The binder covers a mostly helical surface of a phasin domain-containing protein from Alphaproteobacteria, where hydrophobic side chains lie among charged ones. It is a nanobody, numbered here sequentially along its chain rather than by an antibody scheme.

Target: MIDDIENMPNGDVAVQRNLRRSFSGLRDILTRLPEDRMMEAELVAEQSKAFLETASQSRVNQTMIRSASAGLRQAAERLDDVAPRVLELCRQITDQVE

Starting nanobody: QVQLQESGGGLVQPGGSLRLSCAASGSTVPRYSFGWYRQDPGKGRELVALILLIDIPKYAGSVKGRFTISRDNAKNTVYLEMSSLKPEDTAVYYCNAAQVSRSGNRRSFWGQGTQVTVSS

A model of the two together, with the target as the first chain:
Amino acid sequence: MIDDIENMPNGDVAVQRNLRRSFSGLRDILTRLPEDRMMEAELVAEQSKAFLETASQSRVNQTMIRSASAGLRQAAERLDDVAPRVLELCRQITDQVE
Amino acid sequence: QVQLQESGGGLVQPGGSLRLSCAASGSTVPRYSFGWYRQDPGKGRELVALILLIDIPKYAGSVKGRFTISRDNAKNTVYLEMSSLKPEDTAVYYCNAAQVSRSGNRRSFWGQGTQVTVSS
Repeated sequence: MIDDIENMPNGDVAVQRNLRRSFSGLRDILTRLPEDRMMEAELVAEQSKAFLETASQSRVNQTMIRSASAGLRQAAERLDDVAPRVLELCRQITDQVE
Repeated sequence: QVQLQESGGGLVQPGGSLRLSCAASGSTVPRYSFGWYRQDPGKGRELVALILLIDIPKYAGSVKGRFTISRDNAKNTVYLEMSSLKPEDTAVYYCNAAQVSRSGNRRSFWGQGTQVTVSS
């Protein structure tokens, strides 16, 4: 994950710092979820990786970014019943790149 | 197809340490979530530790502070560092690799297991 953030094309130090902070918060919440919600946590982790890989591409277009952002936010919404801050953090993450 | 090979199990006295390794086929470690599970005879498999994508670790309460899961993408290997081992930790330990599709389908693959015995 750290490599993906550092390799983003527009290498803005403030964007990188904000992303690290938001992902740290996301990690803290996901590690505390009950075991019967682990599939939703796995999906958020998978979509987070997919988002970072998309955002790290040279010449990424906005359609690709919006699609990856939607995937991450949709995964986060599955946890709104027990951890609504997951969606809040995912919105912060996607706003840094959109 | 993912293939997993566990190693590092053995016999150890209470209070001892072991390091389990799970070698994965191909370049699978960066693409999968990994977990360690353990099983007593006649029981189901119990989660011990997970490491999800974006480096999110989770631990069973009984092992927090004593076990550490990690991954090494360059060596395509996942580790479980076990310390302060207790007789209750005696089990067959299994490595599991998993992915969840956007449609919610989960695929997982298991190793054949490695025995850990903690005996006074």

All structures and binding effects described here are computed, not measured. Each candidate makes replacements in the template, the best nanobody so far.

## Candidate 1

Problem: In CDR2, Ile56 rests against target Arg27, Leu30 and Thr31. What does I56V do?

Solution: It ranks higher and becomes the template. Valine keeps all three partners. Binder Arg31 gains a salt bridge to target Glu53, and Ile54 trades packing on target Phe23 for a backbone hydrogen bond to Arg27. The smaller side chain may let the loop settle differently.

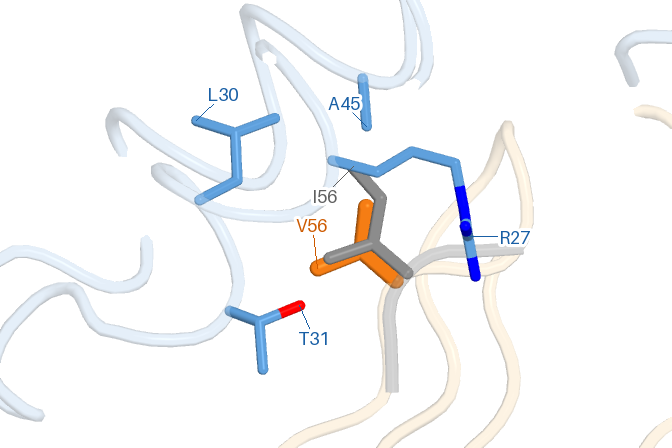
I56V beside target Arg27, Leu30, Thr31 and Ala45, with the old side chain gray, the new one orange and the target blue. Dashes in these pictures mark polar contacts in a single prediction; the text follows the consensus of the predictions, so the two can differ.

## Candidate 2

Problem: Gln99 in CDR3 only grazes target Glu46. How does Q99L fare?

Solution: The modelled interface improves, and Q99L is carried forward. Leucine makes no lasting target contact, so the benefit is probably indirect. Elsewhere, binder Leu47, Pro57 and Gly61 gain contacts with target Met38, Thr31 and Glu35, respectively, while Ile54 loses Arg27.

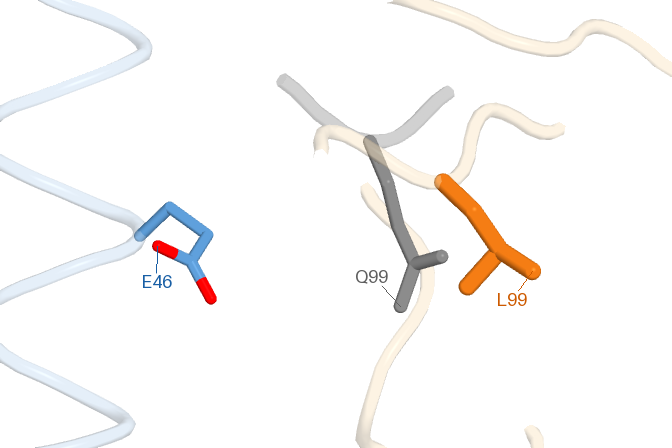
Q99L with target Glu46.

## Candidate 3

Problem: Arg102 in CDR3 lies against target Gln47. What follows from R102P?

Solution: The ranking is essentially unchanged, and the template stays. Proline only brushes target Leu43 and Gln47, suggesting that arginine's packing contributes little.

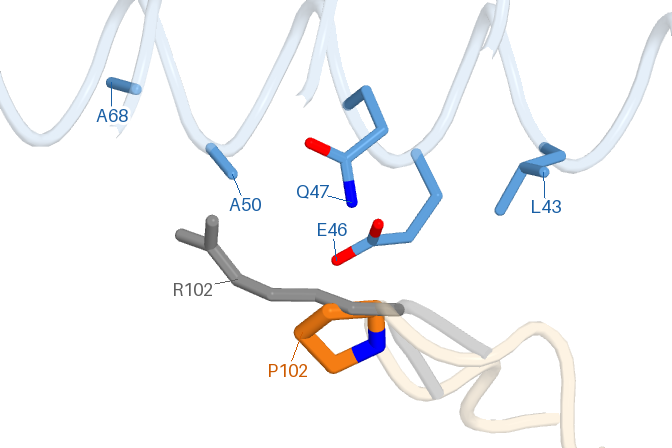
R102P near target Leu43, Glu46 and Gln47.

## Candidate 4

Problem: Arg31 in CDR1 forms salt bridges with target Glu46 and Glu53, Leu50 in CDR2 contacts target Met38, and Gly104 in CDR3 skims target Leu43. What about R31N+L50K+G104A?

Solution: The calculation has no clear preference, so the template stands. Asn31 loses both bridges, and Ala104 finds no steady partner. Lys50 pairs with target Glu42 as binder Arg106 loses its bridge there. Gains and losses may cancel.

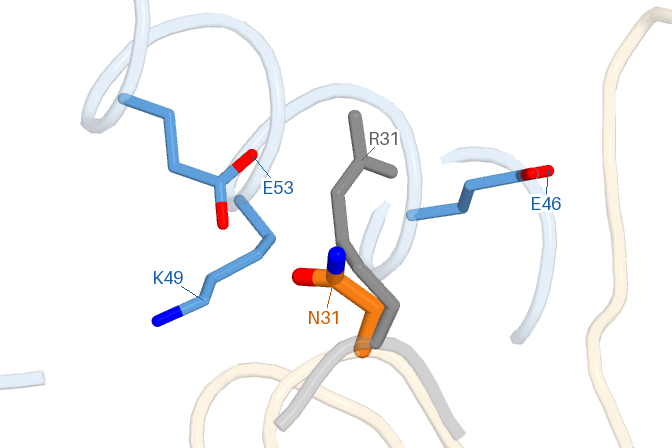
R31N with target Glu46, Lys49 and Glu53.

## Candidate 5

Problem: Ser33 in CDR1 hydrogen-bonds to target Glu42. In CDR2, Ile54 nestles among target Met1, Leu26, Ala45 and Ser48, while Lys58 touches target Met38 and bonds to the backbone of Leu30, Thr31 and Leu33. How does S33Y+I54M+K58I compare?

Solution: It ranks far lower and is dropped, with no reliable binding arrangement predicted. Tyrosine may crowd Glu42, and isoleucine cannot supply lysine's side-chain hydrogen bonds, but the effects cannot be separated.

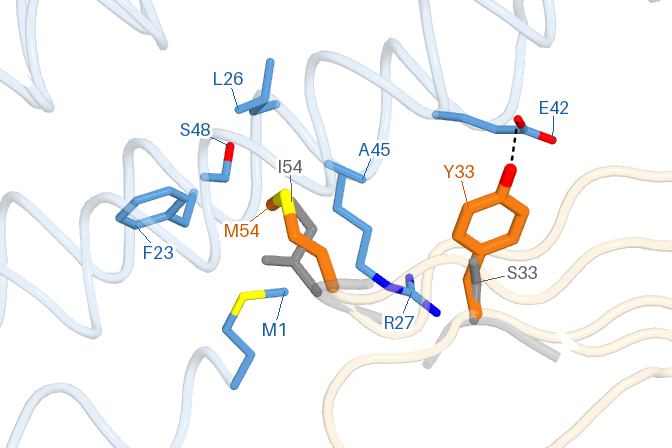
I54M and S33Y near target Met1, Leu26, Glu42, Ala45 and Ser48.

## Candidate 6

Problem: Ser33 bonds to target Glu42, Leu52 in CDR2 leans on target Ala41 and Glu42, and Arg102 meets target Gln47. What is expected of S33G+L52V+R102T?

Solution: The calculation strongly disfavors it and finds no dependable placement, so the template remains. Since position 102 tolerates proline, suspicion falls more on the lost serine hydroxyl or the β-branched valine.

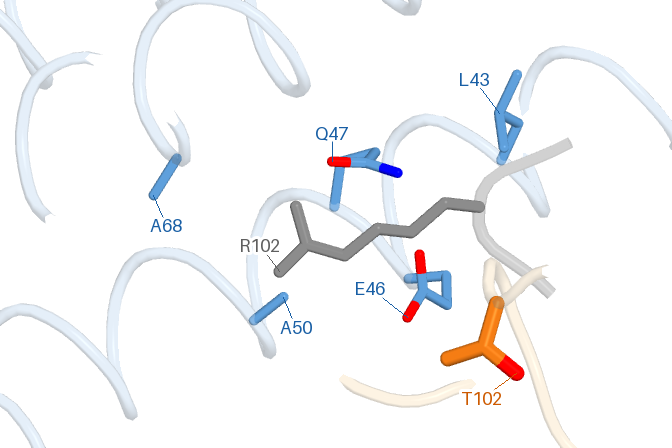
R102T superposed on the template complex, near target Leu43, Glu46 and Gln47.

## Candidate 7

Problem: Leu53 in CDR2 covers target Ala45, Glu46 and Lys49, Lys58 holds the target backbone around Thr31, and Arg106 in CDR3 pairs with target Glu42. What does L53F+K58L+R106P do?

Solution: The modelled interface deteriorates sharply, and the candidate is discarded. The nanobody docks differently, with Phe53 on target Ala70 and Gln74, Leu58 on Met39 and Leu43, and Pro106 on Asp80 and Leu87. Removing two positive anchors together may undo the original fit.

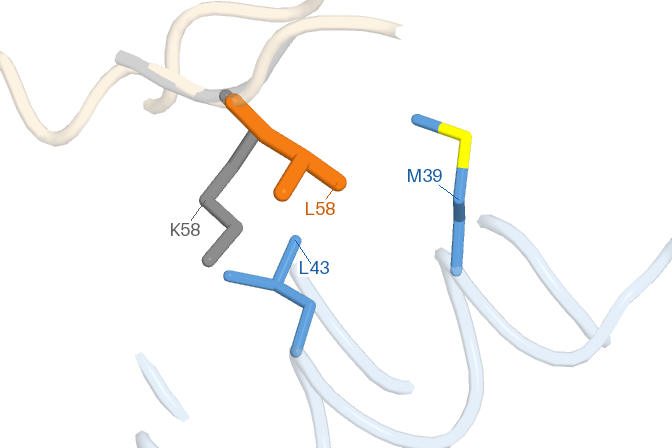
K58L in superposed models, with target Met39 and Leu43.

## Candidate 8

Problem: Arg31 bridges to target Glu46 and Glu53. What is the effect of R31T?

Solution: It is predicted to destabilize the complex and is not kept. Short, neutral threonine makes no steady contact, so the lost charge pairs probably matter. Candidate 4 loses them too, but its other replacements may compensate.

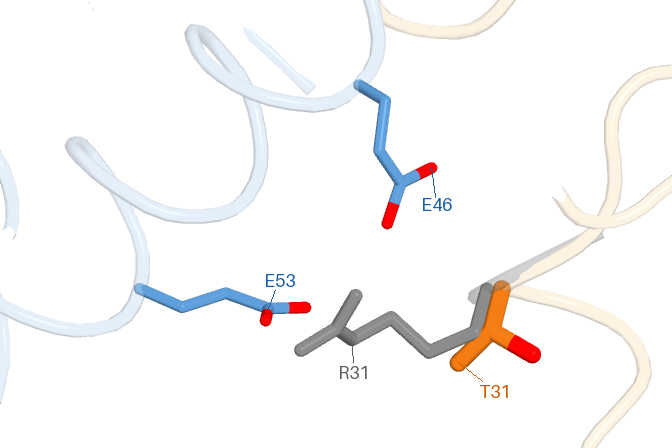
R31T with target Glu46 and Glu53.

## Candidate 9

Problem: Pro57 in CDR2 sits against target Thr31. How does P57I rank?

Solution: It comes out level with the template, which stays. Unlike proline, isoleucine has a backbone NH, and its backbone now hydrogen-bonds to Thr31. Packing lost by binder Arg31, Leu47 and Val56 may offset this.

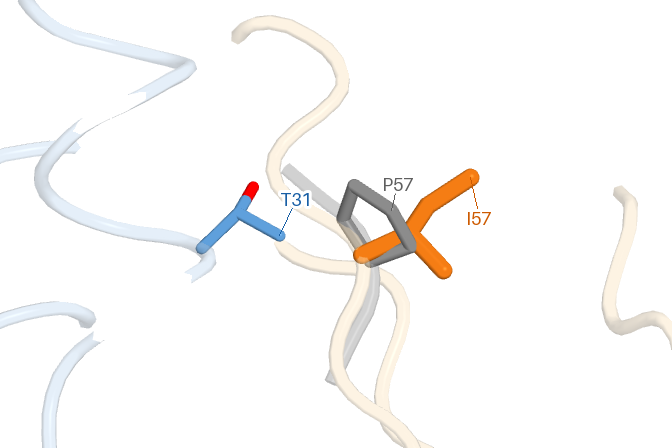
P57I with target Thr31.

## Candidate 10

Problem: Leu52 contacts target Ala41 and Glu42, Pro57 meets target Thr31, and Gly104 hardly reaches target Leu43. What comes of L52A+P57I+G104L?

Solution: The combination is computed to be favorable and becomes the template. Ala52 makes little contact, and Ile57 again bonds to Thr31. Leu104 spreads over target Met39, Glu40, Leu43 and Arg78, and the backbone of binder Arg102 bonds to Arg78. Burying this partly hydrophobic patch is a plausible reason, though three replacements act together.

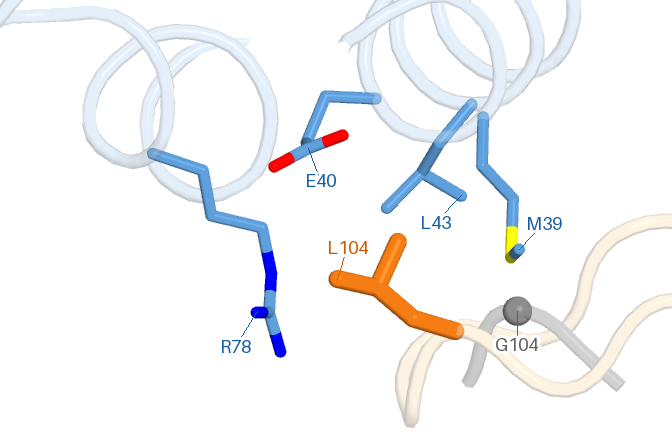
G104L with target Met39, Glu40, Leu43 and Arg78.

## Candidate 11

Problem: Ser33 bonds to target Glu42, while Leu53 and Ile54 cover the area around target Ala45. How does S33Y+L53D+I54V fare?

Solution: It is predicted to destabilize the complex severely and is set aside. No trustworthy arrangement emerges. Aspartate could repel target Glu46, valine offers less packing, and tyrosine may not fit; any could be responsible.

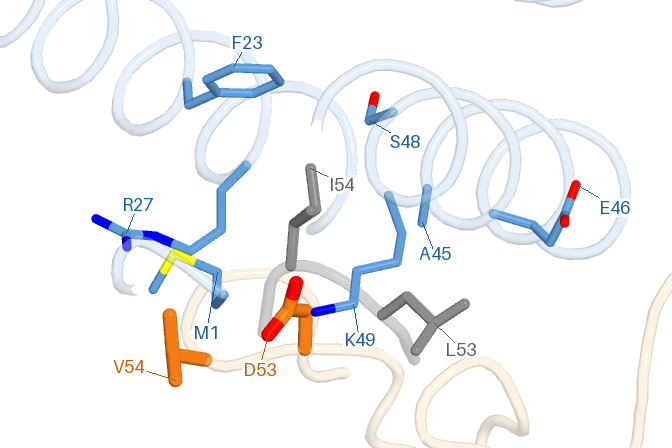
I54V and L53D superposed on the template complex, near target Met1, Ala45, Glu46, Ser48 and Lys49.

## Candidate 12

Problem: Pro30 in CDR1 has no steady partner, Lys58 touches target Met38 and bonds to the Leu33 backbone, and Asn105 in CDR3 grazes target Met39. What about P30S+K58H+N105T?

Solution: The calculation is indifferent, leaving the template in place. Ser30 and Thr105 make only slight contact. His58 keeps Met38 and hydrogen-bonds to target Glu35, perhaps substituting for lysine's bond.

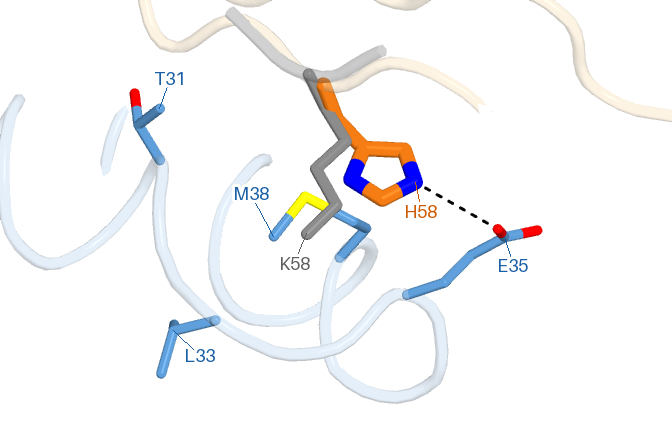
K58H with target Thr31, Leu33, Glu35 and Met38.

## Candidate 13

Problem: Leu104 lies across target Met39, Glu40, Leu43 and Arg78. What does L104P do?

Solution: This candidate ranks lower, so leucine stays. Proline holds none of those contacts, and binder Arg106 loses its packing on Met39. Like glycine and alanine, proline seems too short for the patch, which supports a role for leucine in candidate 10.

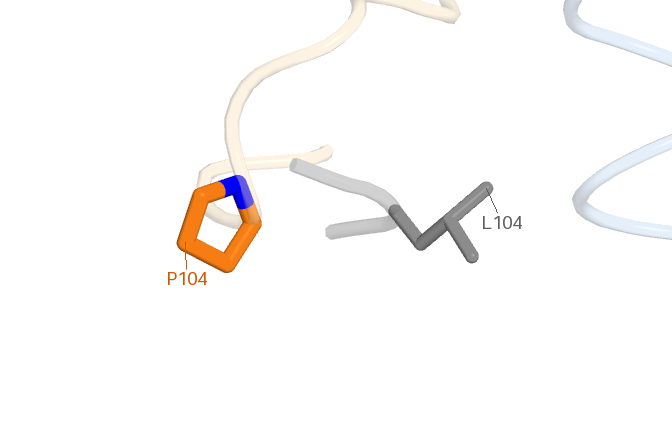
L104P in superposed models, with no target residue near enough to draw.

## Candidate 14

Problem: Asp55 in CDR2 rests on target Met1. What follows from D55Y?

Solution: It is computed to be highly unfavorable and is rejected. The nanobody has no convincing placement. One modest contact hardly explains this; the ring may be too bulky, or aspartate may help shape the loop.

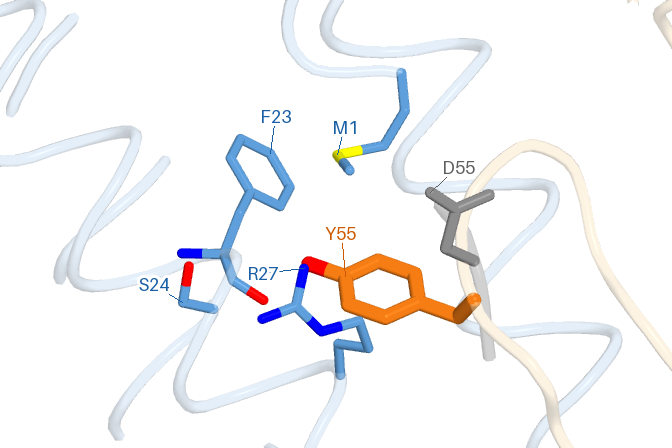
D55Y superposed on the template complex, near target Met1, Phe23, Ser24 and Arg27.

## Candidate 15

Problem: Ser33 bonds to target Glu42, Ala52 brushes target Glu42 and Ala45, and Ile54 contacts target Met1, Leu26, Ala45 and Ser48. How does S33G+A52R+I54L compare?

Solution: It ranks far below the template, which is retained, and yields no reliable complex. Arginine may be too large here. Every candidate replacing Ser33 or Ile54 fares similarly, but neither residue is changed alone.

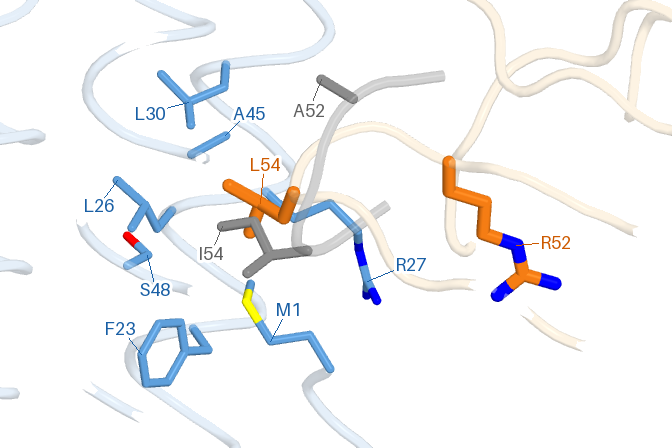
I54L and A52R near target Met1, Leu26, Leu30, Ala45 and Ser48.

## Candidate 16

Problem: Ser103 in CDR3 lightly touches target Arg78. What is the effect of S103I?

Solution: The modelled interface is about as good as before, and serine is kept. Isoleucine also just skims Arg78, so its extra hydrophobic surface probably goes unused.

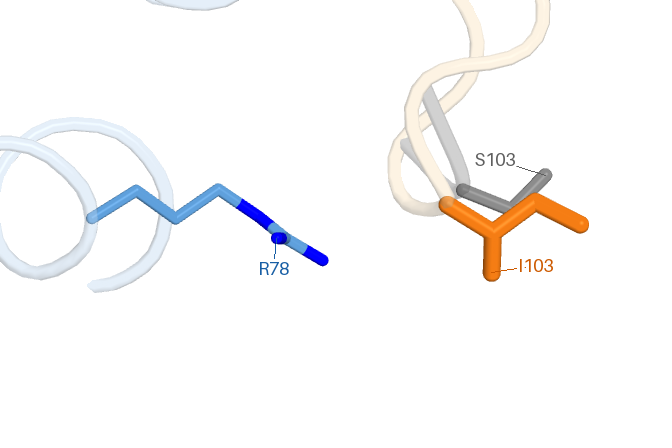
S103I with target Arg78.

## Candidate 17

Problem: Pro30 lacks a steady partner, Lys58 engages target Leu33 and Met38, and the Arg102 backbone bonds to target Arg78. What is expected of P30S+K58R+R102P?

Solution: The ranking hardly moves, and the template holds. Ser30 grazes target Lys49, Arg58 keeps Met38 and bonds to the Thr31 and Leu33 backbone, and Pro102 retains the Arg78 bond. The main interactions survive, which probably explains the tie.

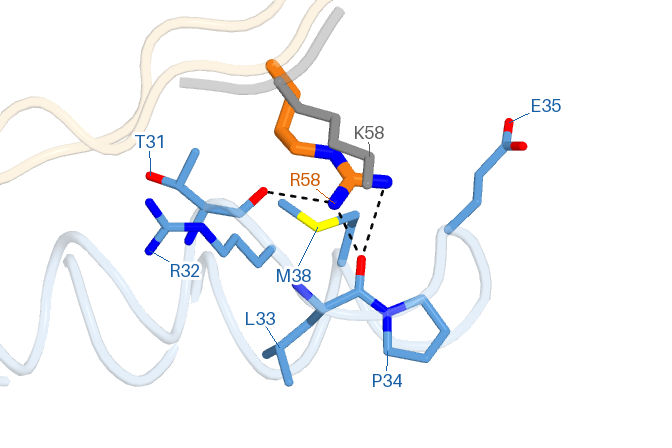
K58R with target Thr31, Leu33, Glu35 and Met38.

## The resulting design

The best design is candidate 10, carrying L52A+I56V+P57I+Q99L+G104L. It ranks far higher than the starting nanobody, and its interface is predicted with confidence.

Final nanobody: QVQLQESGGGLVQPGGSLRLSCAASGSTVPRYSFGWYRQDPGKGRELVALIALIDVIKYAGSVKGRFTISRDNAKNTVYLEMSSLKPEDTAVYYCNAALVSRSLNRRSFWGQGTQVTVSS

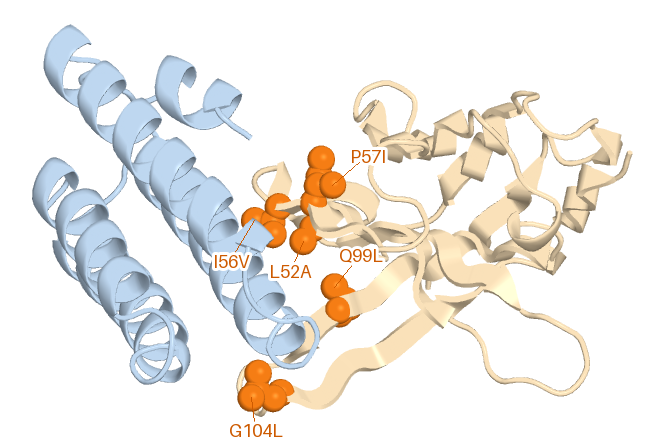
The final complex, with the target pale blue, the binder pale orange and side chains that differ from the start as orange spheres.

The predictions favor aliphatic side chains on two target patches. In CDR2, Leu53, Ile54 and Val56 cover the area around target Leu26, Leu30 and Ala45. In CDR3, Val100 and Leu104 cover target Met39, with leucine also reaching Leu43 and Arg78.

Polar contacts complete the modelled interface. Binder Ser33 and Arg106 engage target Glu42, and Arg31 is favored over threonine opposite target Glu46 and Glu53. Position 58 appears to want a hydrogen-bond donor near target Leu33 and Glu35, whether lysine, arginine or histidine. Binder positions 30, 102, 103 and 105 look tolerant, while leucine at 99 is favored without steady contact.

The calculations argue against tyrosine at binder position 55 and proline at 104. Replacing Ser33, Leu53 or Ile54, or making position 58 hydrophobic, also looks risky, although that evidence comes only from combined replacements.